Nanobody Design Against a DUF4174 Domain

The target is a DUF4174 domain-containing protein from Sphingobacteriaceae.

Target sequence: MKLFHLLIICFSLNVAIYAQNKDNREVILFYPNNKADIASKQLKILSADLAGLSERQIRIIRVVTNSKDFENYSPLKINPNLFTVVLVGKDGGQKFSSNEIITSAKLYDLIDQMPMRKQEMKGKN

Starting nanobody, numbered sequentially along the chain: QVQLVESGGGLVQAGGSLRLSCAASGFTGRIDTTWWYRQAPGKEREWVAAIDSSDGETWYADSVKGRFTISRDNAKNTVYLQMNSLKPEDTAVYYCNVWERGRGGQLKKYWGQGTQVTVSA

All structures and binding outcomes here are computer predictions, not measurements.

The first candidate is W35->Q. Per the model, binding moves sharply downward from the starting design, our first incumbent. The binder's W35, in CDR1, rests against target F70, S74 and P80, and with glutamine there is no reliable pose. A flexible polar chain is presumably a poor substitute for a broad ring on this largely nonpolar patch.

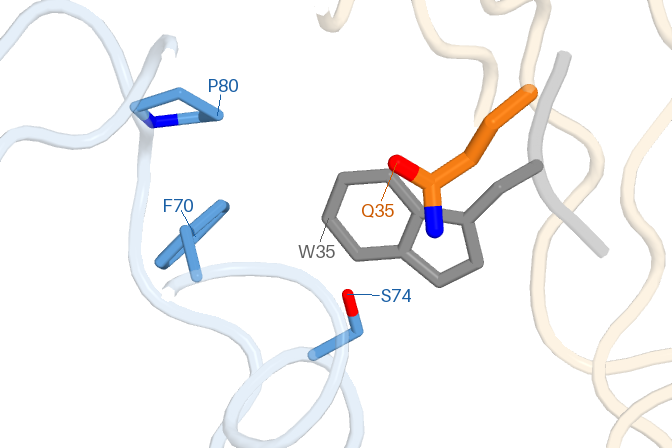
W35->Q beside target F70, S74 and P80, with the old side chain gray, the new one orange and target residues blue. Each close-up shows one of several predicted models, with close polar atoms joined by dashes; some don't hold up in repeat predictions, and the text doesn't count them.

For D52->G + L107->D, the predicted verdict is neutral, and the incumbent stays. In CDR2, glycine gives up the packing and salt bridge that D52 makes with target K77. In CDR3, aspartate only grazes target P75, where leucine packs. Either both contacts are dispensable here or the two mutations offset each other.

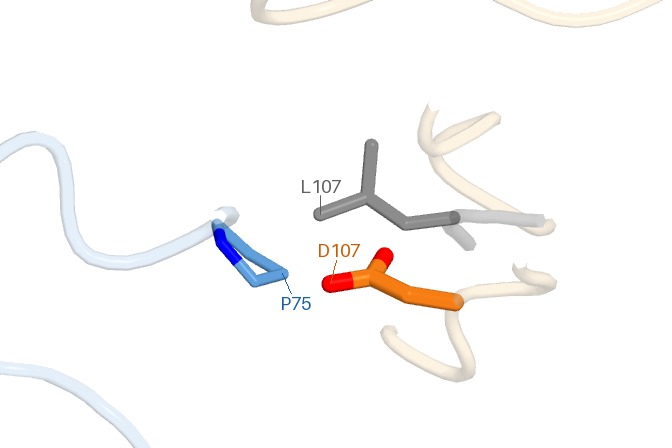
L107->D near target P75.

From what the model says, W99->L likely diminishes binding greatly. The CDR3 tryptophan lies against target S74 and P75, and the leucine version finds no dependable placement. Leucine is also hydrophobic, so the ring's size and flatness probably matter.

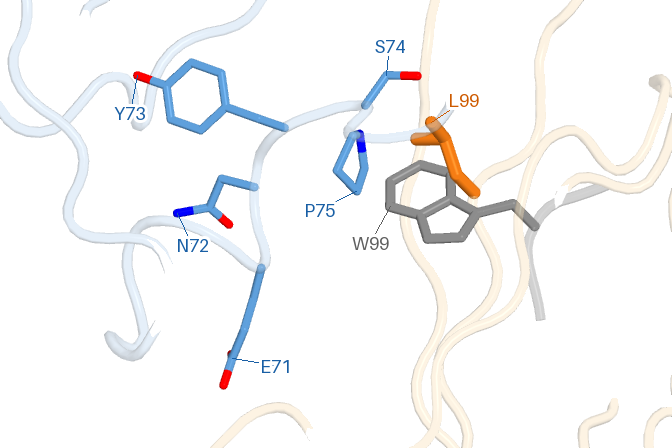
W99->L with target E71, N72, Y73, S74 and P75.

After L107->V, the binder is expected to lose affinity relative to the incumbent. Leucine reaches target P75, whereas the shorter valine leaves the pose uncertain. Lost reach is not a full explanation, since aspartate hardly touches P75 and is tolerated alongside D52->G.

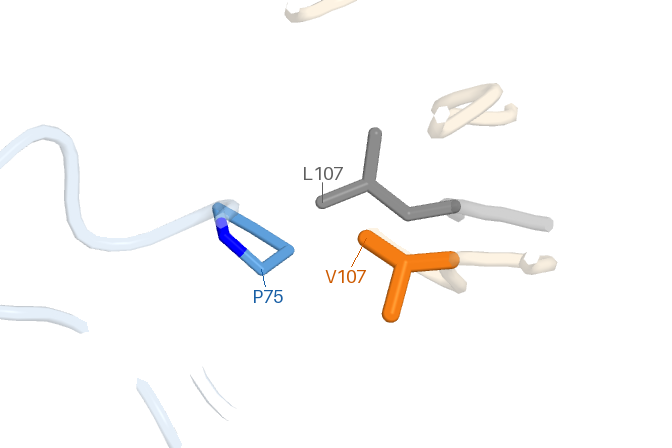
L107->V near target P75.

The binder bearing S54->G performs like the incumbent in the model and is not kept. This CDR2 serine only brushes target K77, and glycine has no lasting contact, while binder W59 picks up packing on K77. The serine seems to contribute little.

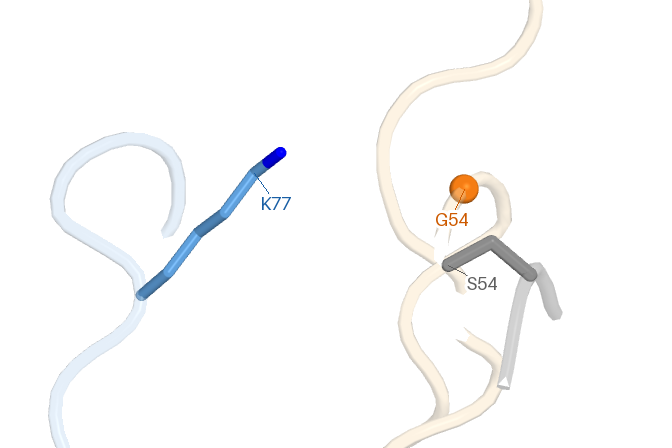
S54->G near target K77.

With E57->T, modelled binding moves upward, giving a new incumbent. Neither residue at this CDR2 position touches the target consistently, but binder D32 gains a salt bridge to target K77 and binder W59 packs against the same lysine. The effect appears indirect, perhaps because the loop settles differently without the glutamate.

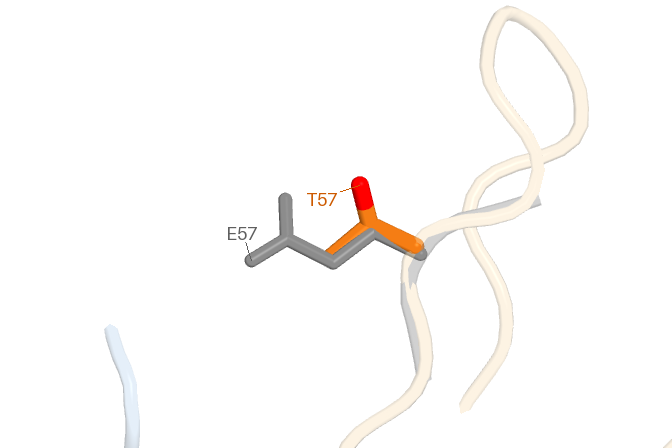
E57->T, with no target residue close enough to draw.

Looking at W35->Y, the computed verdict is strongly unfavorable. Tryptophan's packing on target F70, S74 and P80 gives way to a complex the model cannot place with confidence. Being aromatic is apparently not enough, and the larger double ring may be needed to span the patch.

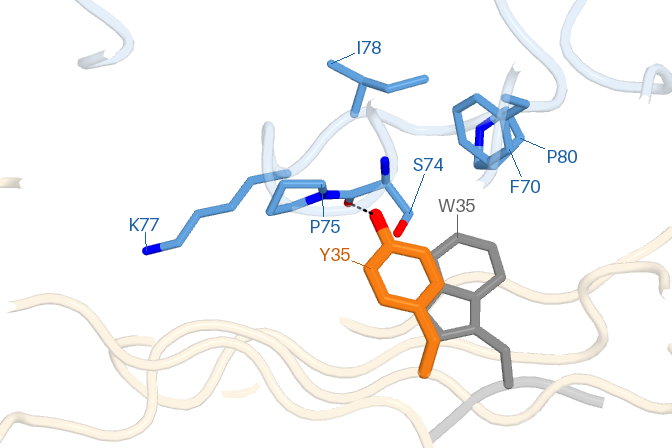
W35->Y among target F70, S74, P75, K77, I78 and P80.

The model suggests that R103->P + L107->Y likely enhances binding, and the pair enters the incumbent. Position 103 in CDR3 has no stable target contact before or after, while tyrosine takes over leucine's packing on target P75. Aromatic rings stack well on proline, and the new P103 may stiffen the loop, but we cannot divide the credit.

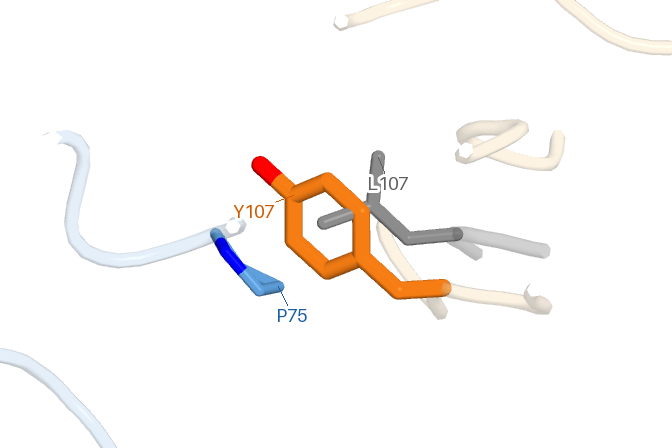
L107->Y beside target P75.

After S54->D, predicted affinity is on a par with the incumbent, which stays. Aspartate turns a glancing contact with target K77 into a salt bridge, and the pose shifts. Binder D32 already pairs with that lysine in the incumbent, so a further acid may have little to add.

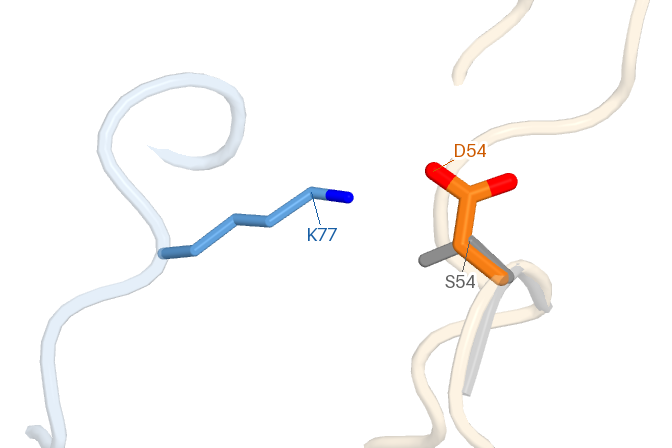
S54->D near target K77, with the old binder laid onto the new pose.

The binder bearing D32->G + T33->H falls far below the incumbent in predicted binding. These CDR1 mutations remove D32's salt bridge and T33's packing, both with target K77. The histidine instead packs on target P75 and hydrogen-bonds to its backbone, the pose moves, and binder D55 takes up a bridge to K77. The new contacts do not seem to compensate, though neither mutation can be blamed alone.

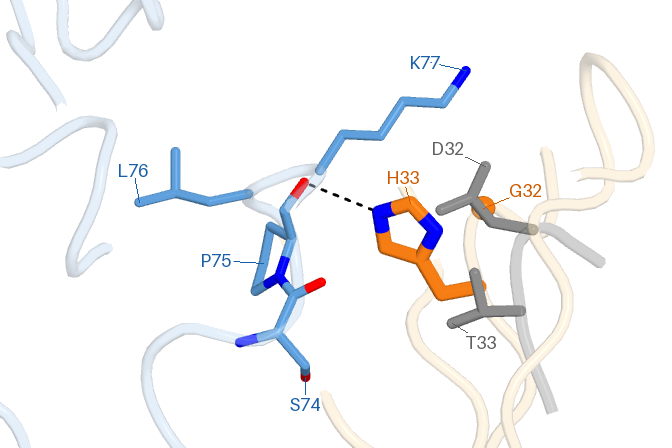
D32->G + T33->H with target S74, P75, L76 and K77.

Per the model, R101->E moves binding downward. Neither arginine nor glutamate at this CDR3 position holds a target contact, so the contacts do not explain the loss. The charge reversal might alter the loop's shape or longer-range electrostatics.

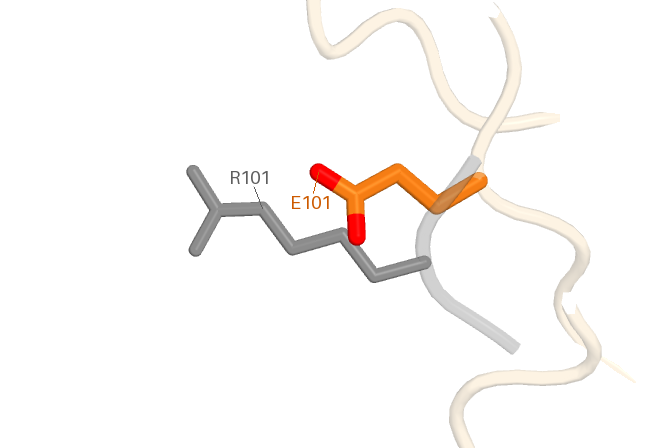
R101->E, with no target residue near enough to show.

For S54->T + Y107->L, the predicted verdict is unfavorable. Threonine skims target K77 as serine does, and leucine still packs on target P75, but a hydrogen bond that the incumbent makes from binder W35 to target S74 disappears. This fits a preference for tyrosine at 107, although the threonine could also be responsible.

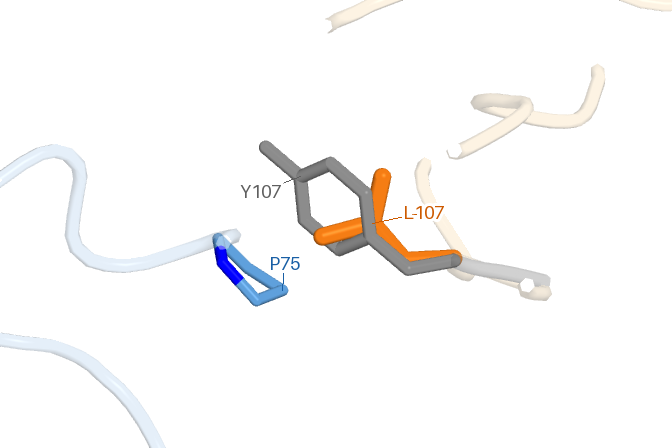
Y107->L beside target P75.

From what the model says, S54->R likely diminishes binding by a wide margin. Arginine makes only marginal contact with target K77, like serine, and the bond from binder W35 to target S74 is again lost. Since glycine and aspartate are tolerated here, the likely trouble is bulk or a positive charge beside the lysine.

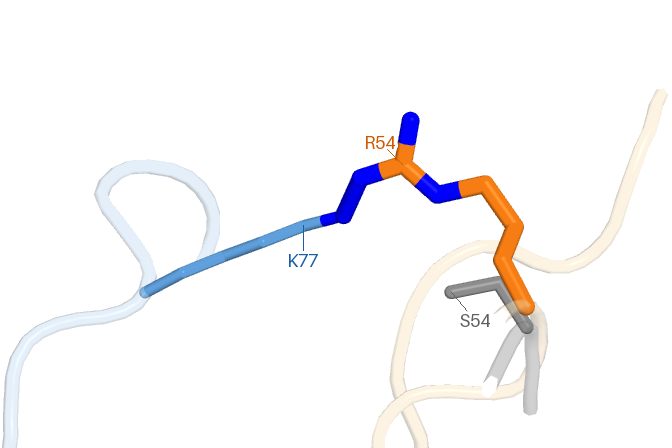
S54->R near target K77.

After S53->A, the binder is expected to match the incumbent in affinity, and the mutation is not retained. Neither side chain at this CDR2 position engages the target steadily, so the hydroxyl appears expendable.

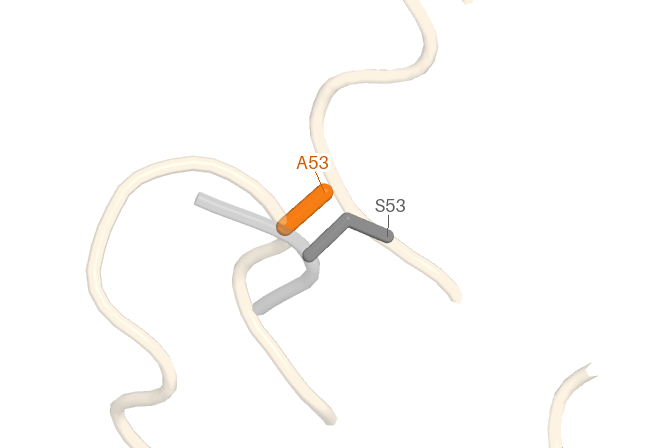
S53->A, with no target residue within drawing range.

The binder bearing Y107->E badly underperforms the incumbent in the model. Tyrosine packs on target P75, and with glutamate no trustworthy pose emerges. A charged chain offers proline little to stack against, but the earlier tolerance of aspartate, in a different background and with a second mutation, argues against a blanket rule about acids.

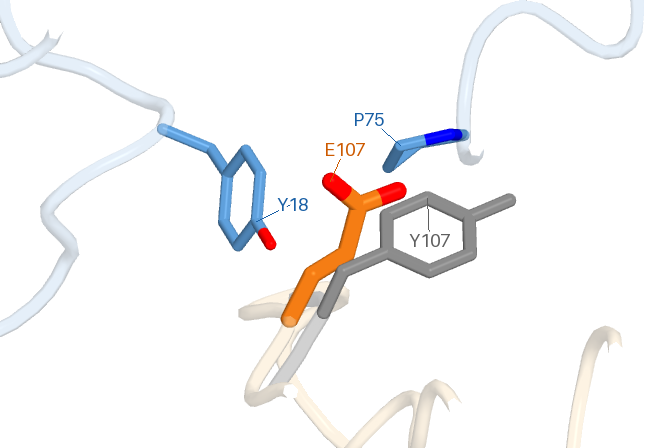
Y107->E with target Y18 and P75.

With D52->V, predicted binding moves upward, and this candidate becomes the incumbent. Valine keeps the packing on target K77 without the salt bridge. Binder W47 gains a hydrogen bond to the backbone of target T65 and binder W59 adds packing on target I78, while binder W99 loses a hydrogen bond to target S74. Plausibly valine suits the lysine's hydrocarbon stem, with binder D32 already meeting its charge.

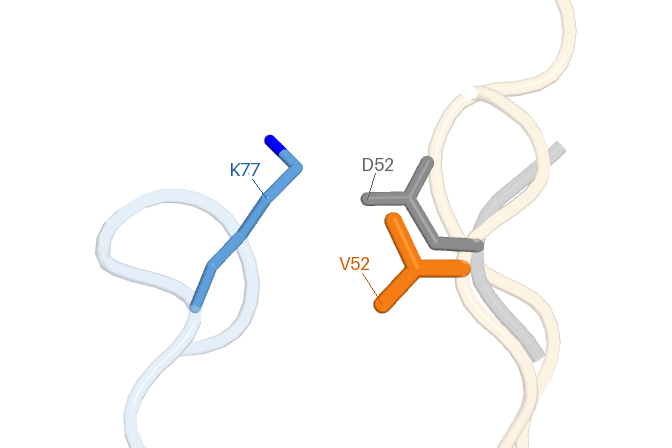
D52->V beside target K77.

Looking at W35->R, the computed verdict is heavily unfavorable. Arginine still packs on target F70 and hydrogen-bonds to the backbones of target F70 and Y73, but tryptophan's contacts with S74 and P80 are gone. The pose shifts: binder D55 replaces D32 as the partner of target K77, binder W99 meets target Y73, and binder W47 loses its bond to target T65. Binder R45 also leaves the like charge of target K68. Even with that relief, new polar bonds apparently cannot replace the ring's fit.

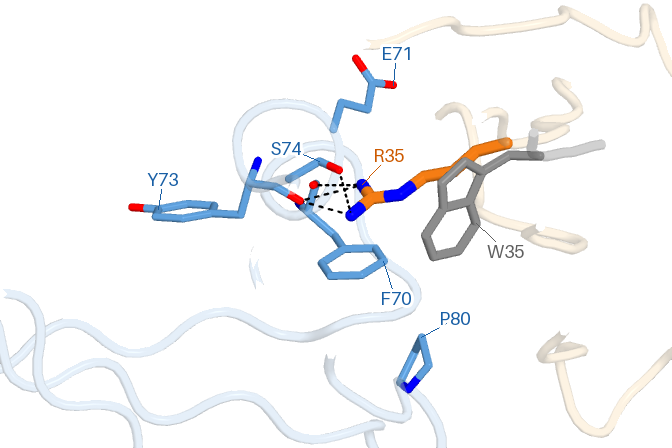
W35->R with target F70, E71, Y73, S74 and P80.

The best design overall carries D52->V + E57->T + R103->P + L107->Y. It has a confidently modelled interface and is predicted to bind far better than the start.

Final sequence: QVQLVESGGGLVQAGGSLRLSCAASGFTGRIDTTWWYRQAPGKEREWVAAIVSSDGTTWYADSVKGRFTISRDNAKNTVYLQMNSLKPEDTAVYYCNVWERGPGGQYKKYWGQGTQVTVSA

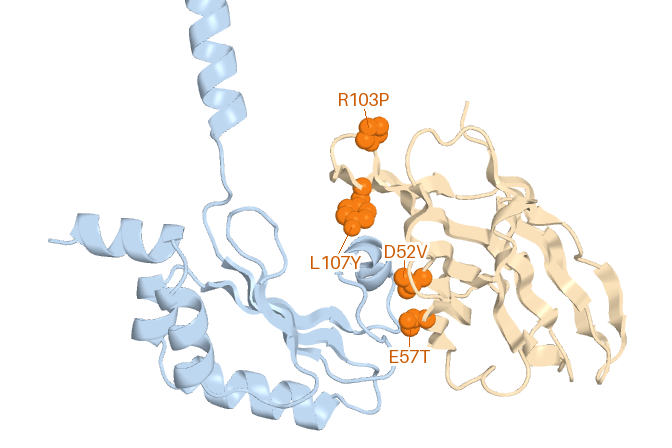
The final complex, with the target pale blue, the binder pale orange and side chains that differ from the start as orange spheres.

The predictions favor broad aromatic side chains over the target's helical stretch around F70, S74 and P75 and the loop that follows. Binder W35 covers F70, S74 and P80, and binder W99 covers N72, S74 and P75; every replacement tried for either is strongly disfavored. Tyrosine is the preferred partner for P75 at binder position 107, though its gain comes together with P103.

Around target K77, the predictions favor an acid at binder position 32 and nonpolar packing from V52 and W59, the latter extending over target I78, N79 and P80. Several binder residues never mutated here complete the modelled interface: Y37, R45 and W111 meet target E71, W47 reaches target T65, P80 and N81, Y60 makes a backbone hydrogen bond with target N81, and K109 bonds to target N72. Away from direct contact, threonine is favored over glutamate at binder position 57.

The changes to avoid, by these predictions, are replacing W35 or W99, putting arginine at 54, valine or glutamate at 107 or glutamate at 101, and making D32->G + T33->H together. Adding another salt bridge to target K77 brings no predicted gain by itself.